# An antibody Fv against a Massilia head-tail adaptor protein

The site considered here, on a head-tail adaptor protein from Massilia, poses a problem of mixed chemistry. Lysine and arginine side chains lie among hydrophobic residues and accessible backbone, next to a polar loop that bears both kinds of charge. A binder has to cover the nonpolar surface while finding partners for the polar groups it takes out of water. All structures and effects on binding are computed, not measured, and reflect how a structure prediction model judges the interface.

Target sequence: MAAPFKCDEKVTVQRRTTVTDPDSGVELDDWIDFLVRYWAHVQDTLPSRSESTKNGMHMATQPARMRMQAAAAVNTEMRVILHSRGDRVAQIISGPAMLDDRVHYEFMIEGFKHG

Starting Fv, heavy and light chains: VH: EVKLVESGGGLVKPGGSLKLSCAASGFTFSDYEMSWVRQTPEKRLEWVATISQDGTITYSLDSVKGRFTFFRDNARNTLYLQMSSLRSEDTAMYFCSRLLAKYGLLYWGQGTLVTVSS VL: DVLMTQTPLSLPVGLGDQASISCRSSQSLEGENGNYLLEWYLQKPGQSPKLLIYKASNRLSGVPDRFSGSGSGTDFTLKISRVEAEDLGVYYCFQDFGEPPTFGGGTKLEIK

Numbering runs sequentially along each chain rather than by an antibody scheme. At the outset, the heavy chain lies mainly along the target's F34 to W39, while the light chain meets target K10, R37 and the stretch from H83 to R88. Each mutant is made from, and compared with, the best design so far, called the reference.

## CDR-L1 and the target's polar loop

Light G31H leaves predicted binding about the same. The glycine only grazes target S84, and histidine rests against it more fully. There is evidently room for the ring, but the extra contact brings no clear benefit, and the starting design remains the reference.

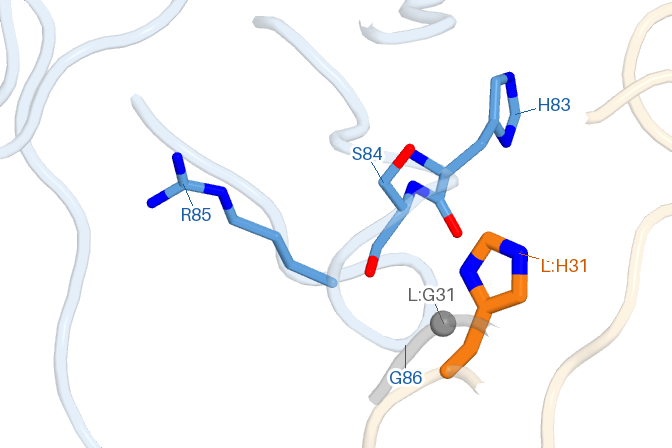
Light G31H beside target H83, S84, R85 and G86, with the old side chain in gray, the new one in orange and target residues in blue. Dashes in these pictures mark polar contacts in a single prediction; a bond that most other predictions lack is treated as absent in the text.

With heavy L100V and light N35K together, predicted binding is stronger. Light N35 hydrogen-bonds to the backbone of target G86; lysine gives up that bond but lies against both G86 and D87, where its positive charge may suit the aspartate. Heavy position 100, in CDR-H3, stays in faint contact, and light E32 loses a backbone hydrogen bond to target S84. Neither change can be credited alone, and both enter the reference.

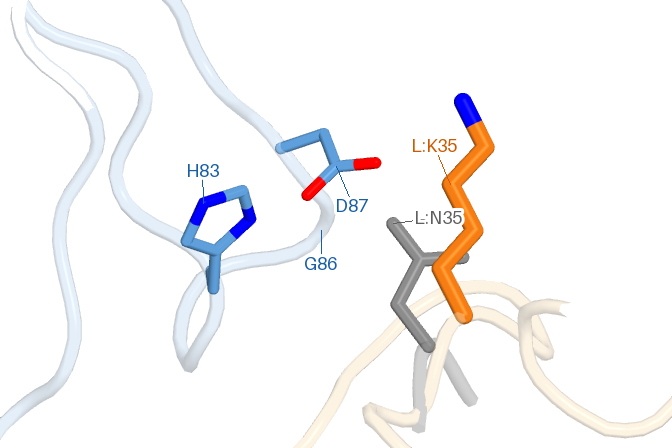
Light N35K with target H83, G86 and D87.

## The surroundings of target R37

Light E39L is strongly disfavored by the calculation. The glutamate, in CDR-L1, forms a salt bridge with target R37, whereas the leucine mutant cannot be placed reliably on the target. Leucine offers the arginine neither charge nor hydrogen bonds, which suggests that this pairing helps anchor the complex. The glutamate stays.

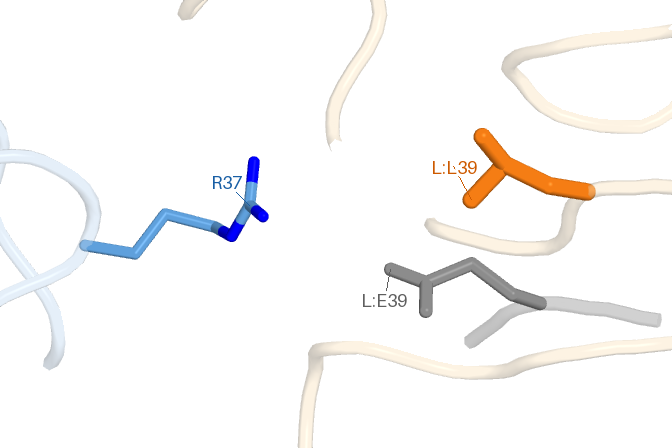
Light E39L with target R37.

The combination of heavy Y59N and light E39D comes out far behind in the prediction and is set aside. Heavy Y59, in CDR-H2, only brushes target R37 and W39 in the reference, and the mutant yields no dependable binding geometry. Aspartate keeps the charge of light E39 but is one methylene shorter and may fail to reach R37, although the lost tyrosine could also be responsible.

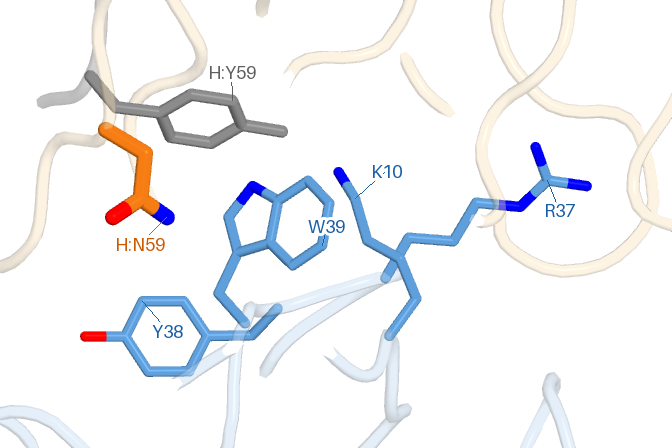
Heavy Y59N with target K10, R37, Y38 and W39.

Heavy Y103E weakens predicted binding and is not kept. Tyrosine and glutamate at this CDR-H3 position both make only marginal contact with target R37, so the contacts do not explain the loss. Placing an acid near the arginine is apparently not enough.

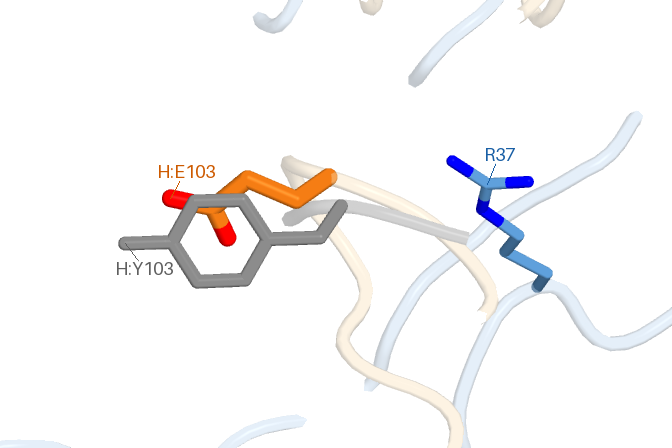
Heavy Y103E with target R37.

## The light-chain loops and CDR-H2

The modelled interface deteriorates with light E32D. Glutamate lies against target R85 and forms a salt bridge with R88. Aspartate keeps the R85 contact and makes a backbone hydrogen bond to target S84, but loses the bridge. Elsewhere, light F97 settles against S84 and light K35 leaves target D87. The shorter acid seems to trade away the more valuable interactions, and E32 is retained.

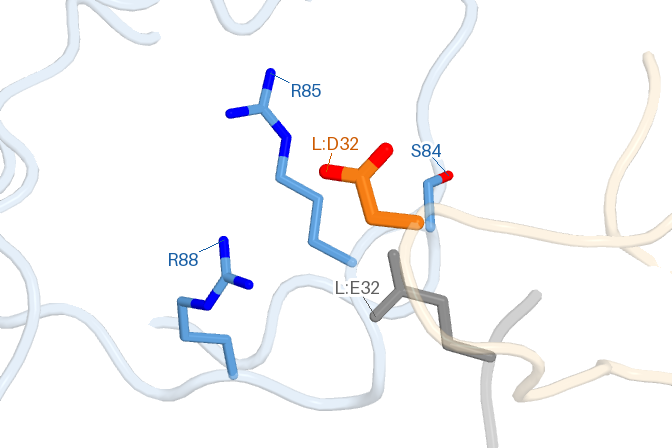
Light E32D with target S84, R85 and R88, the old binder laid onto the new pose.

A mutant carrying heavy I57S, heavy Y59M and light N33G falls behind in the prediction. Serine replaces the isoleucine's nonpolar contacts on target Y38 and A71 with a hydrogen bond to Y38. Methionine lies against target W39, while glycine loses the asparagine's slight contact with target G86. Light E32 and F97 again engage target S84, and light K35 again leaves D87. Lost hydrophobic cover may contribute, but the effects cannot be separated, and the reference stands.

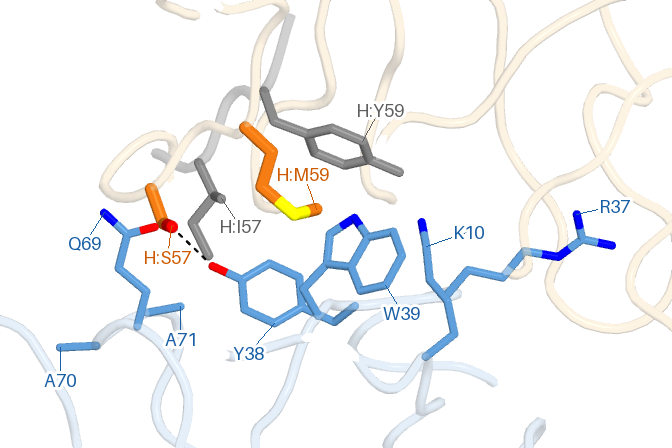
Heavy I57S and Y59M with target K10, R37, Y38, W39, Q69, A70 and A71.

Predicted binding is much weaker with light L37D, for which no trustworthy complex emerges. The leucine, in CDR-L1, nestles against target K10, R37 and H83. Such neighbors might seem to invite an acid, but lysine and arginine have hydrocarbon stems, and the leucine probably covers these and the histidine ring. Aspartate would do this poorly and is costly to bury. The leucine remains.

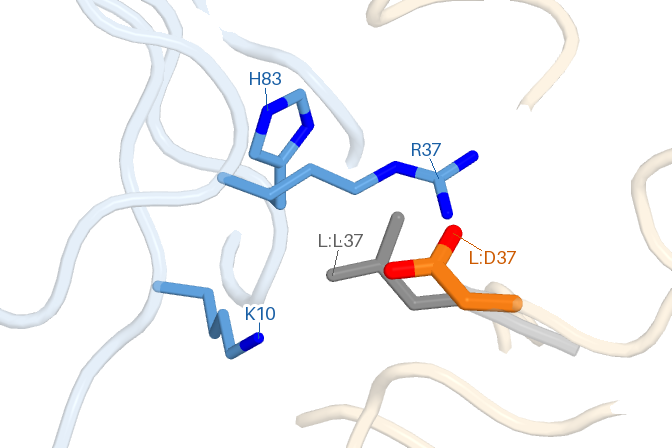
Light L37D with target K10, R37 and H83.

Heavy I57L, light F97D and light G98H are together favored by the calculation. Leucine keeps the contact with target A71 but not that with Y38. In CDR-L3, aspartate retains the phenylalanine's faint contacts with target K10 and W39, while histidine, like glycine, only skims W39. An acid near K10 may help electrostatically, but the contacts offer no clear explanation. All three changes pass into the reference.

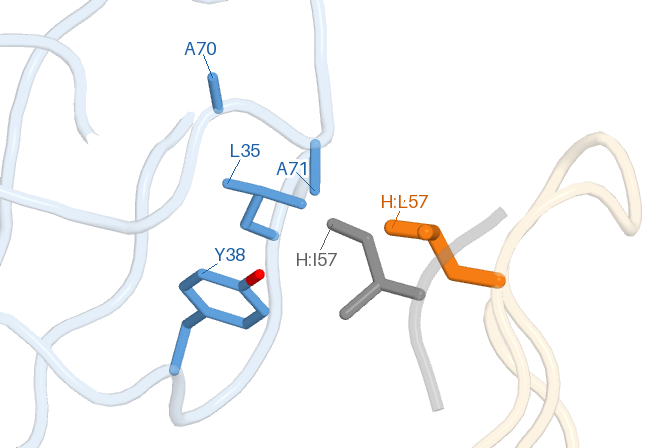
Heavy I57L with target L35, Y38, A70 and A71.

Predicted binding weakens when light K35N is paired with light D97E. The restored asparagine only grazes target H83 and G86 and lacks the lysine's contact with D87, while the glutamate remains peripheral. Heavy E33 and L57 gain contact with target L35, and heavy T56 hydrogen-bonds to the backbone of target A71, without offsetting the loss. This fits a useful role for K35 but does not isolate it. Neither change is adopted.

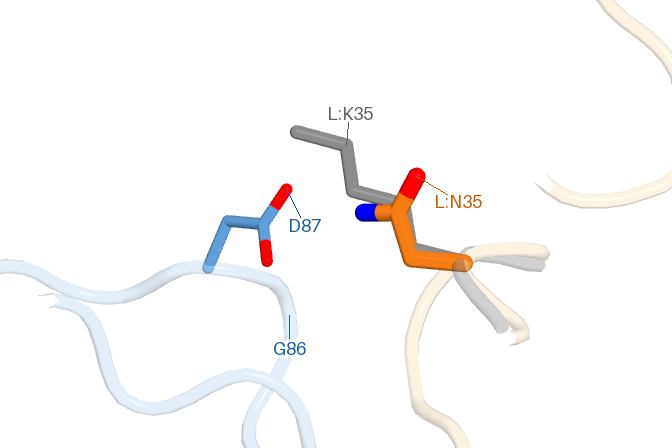
Light K35N with target G86 and D87.

Light G31N comes out behind in the prediction, so glycine stays. Asparagine hydrogen-bonds to the backbone of target H83 and sits closer against S84, and heavy E33 gains contact with target L35. These additions do not account for the decline. As with histidine earlier, more contact from this position brings no advantage.

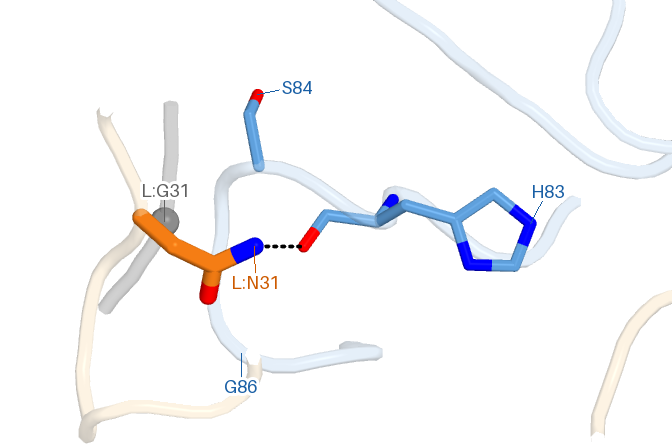
Light G31N with target H83, S84 and G86.

## The heavy-chain loops and target residues 33 to 39

The modelled interface deteriorates sharply with heavy D31R, Q53K and Y59L, and all are discarded. Heavy D31, in CDR-H1, forms a salt bridge with target R15; arginine loses it and merely brushes target D33. Lysine preserves the glutamine's hydrogen bond to the backbone of D33 and adds contact with target F34. Leucine at 59 meets target Y38 as tyrosine does, and heavy L57 gains contact with target L35. Charge reversal beside R15 is a plausible cause, though it is not tested alone.

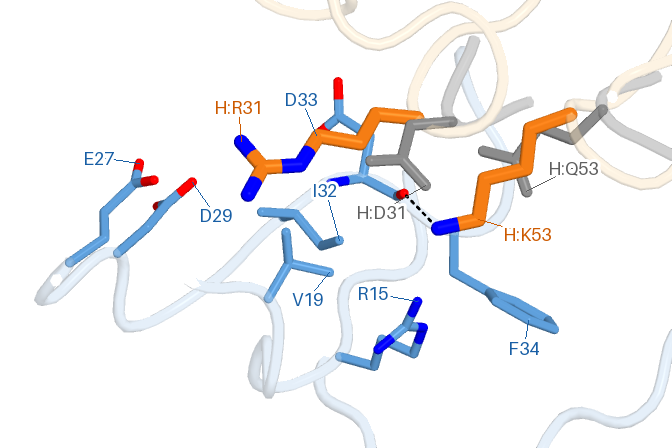
Heavy Q53K and D31R with target R15, V19, E27, D29, I32, D33 and F34.

Heavy L57G with heavy L99F is heavily disfavored by the calculation, leaving the mutant's placement uncertain. In the reference these leucines, in CDR-H2 and CDR-H3, cover target A71 and V36 respectively. Glycine removes the first side chain, and phenylalanine may be too bulky to replace the second. Either could explain the result, and both leucines are kept.

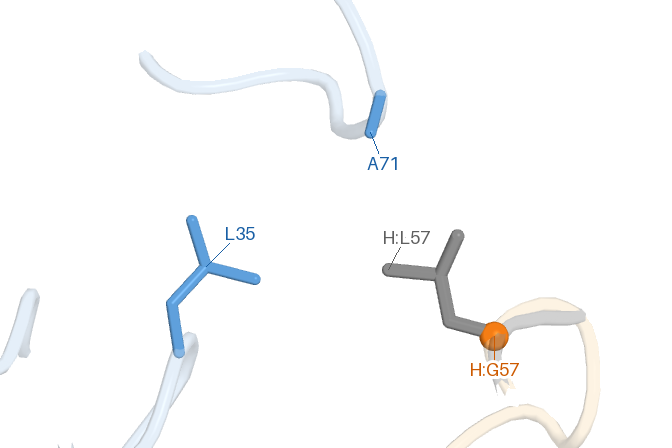
Heavy L57G with target L35 and A71, the mutant laid onto the earlier design's pose.

For heavy Y59L, heavy K102R and light L37R together, predicted binding is far weaker, and no credible arrangement is found. In the reference, heavy Y59 rests on target Y38 and heavy K102 lies at the fringe of target R37. Arginine at light 37 would bring positive charge between target K10 and R37, in place of a nonpolar contact. That liability agrees with the L37D result, but the other changes may share the blame. The reference is unaltered.

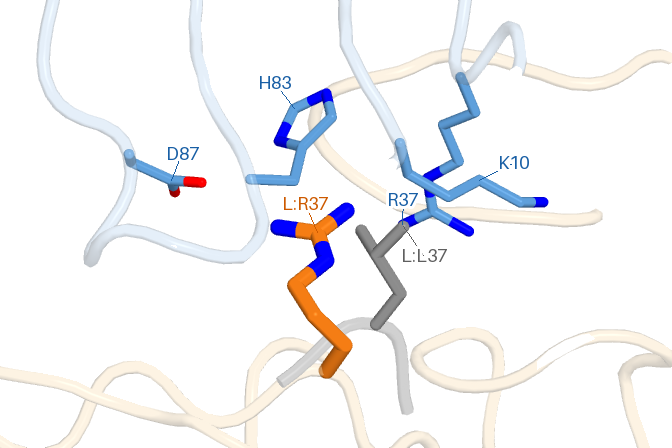
Light L37R with target K10, R37, H83 and D87.

Heavy Y103K also comes out behind in the prediction and is dropped. Its contact with target R37 is as slight as the tyrosine's. Since both charges are disfavored here, simple repulsion is an insufficient explanation; the aromatic ring may instead support CDR-H3 or the pairing of the two chains.

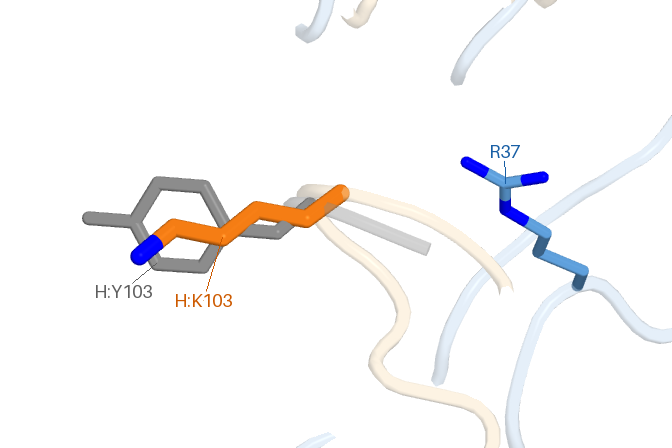
Heavy Y103K with target R37.

With heavy E33W, the modelled interface improves. The glutamate, in CDR-H1, touches target V36 and hydrogen-bonds to its backbone. Tryptophan covers both L35 and V36 and hydrogen-bonds to the backbone of target F34, while heavy Q53 loses its bond to target D33. The indole probably suits this patch because it combines a broad nonpolar face with a hydrogen-bond donor. The change is carried forward.

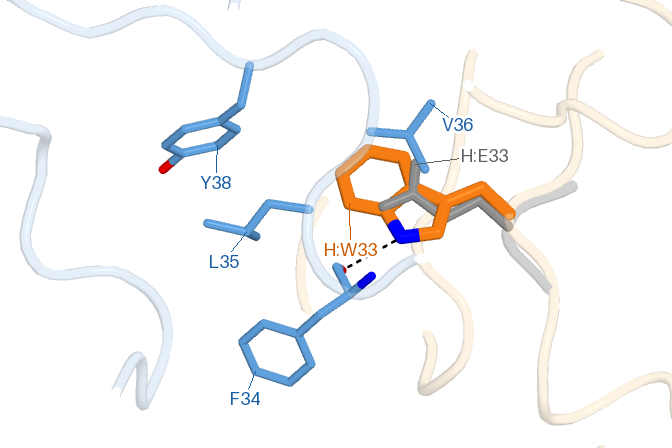
Heavy E33W with target F34, L35, V36 and Y38.

## The interface as a whole

This last mutant is the best design overall, with a confidently modelled interface and predicted binding far stronger than at the start. It carries heavy E33W, I57L and L100V, and light N35K, F97D and G98H.

Final sequence: VH: EVKLVESGGGLVKPGGSLKLSCAASGFTFSDYWMSWVRQTPEKRLEWVATISQDGTLTYSLDSVKGRFTFFRDNARNTLYLQMSSLRSEDTAMYFCSRLVAKYGLLYWGQGTLVTVSS VL: DVLMTQTPLSLPVGLGDQASISCRSSQSLEGENGKYLLEWYLQKPGQSPKLLIYKASNRLSGVPDRFSGSGSGTDFTLKISRVEAEDLGVYYCFQDDHEPPTFGGGTKLEIK

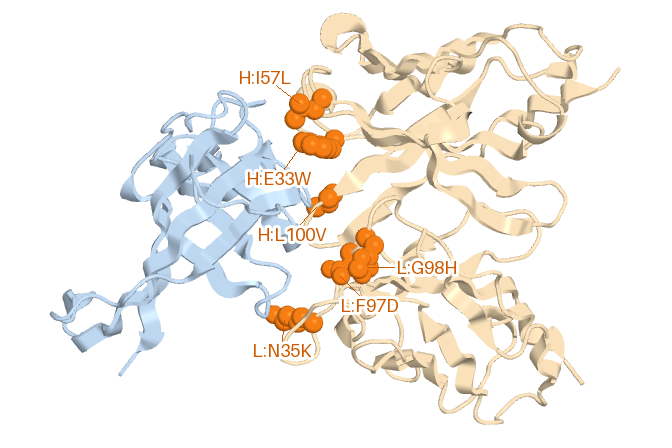
The final complex, with the target in pale blue, the binder in pale orange and side chains that differ from the start as orange spheres.

The predictions favor acids that can reach the target's basic residues. Glutamates at light 39 and 32, pairing with target R37 and R88, have the most direct support. In the final model, light D96 also bridges target K10 and R37, light E99 pairs with K10, and heavy D31 with target R15. Target D87 is met by lysines at light 35 and 55.

On the nonpolar surfaces, the calculation prefers tryptophan at heavy 33 over target L35 and V36, and leucine at light 37 against target K10, R37 and H83. Leucines at heavy 57 and 99 complete the cover of target A71 and V36, although their individual contributions are unresolved.

The predictions argue against shortening or neutralizing the acids that hold the arginines, and against charge at light 37 or heavy 103. Replacing heavy Y59 also warrants caution, since every mutant lacking it falls behind in the prediction, albeit always alongside other changes.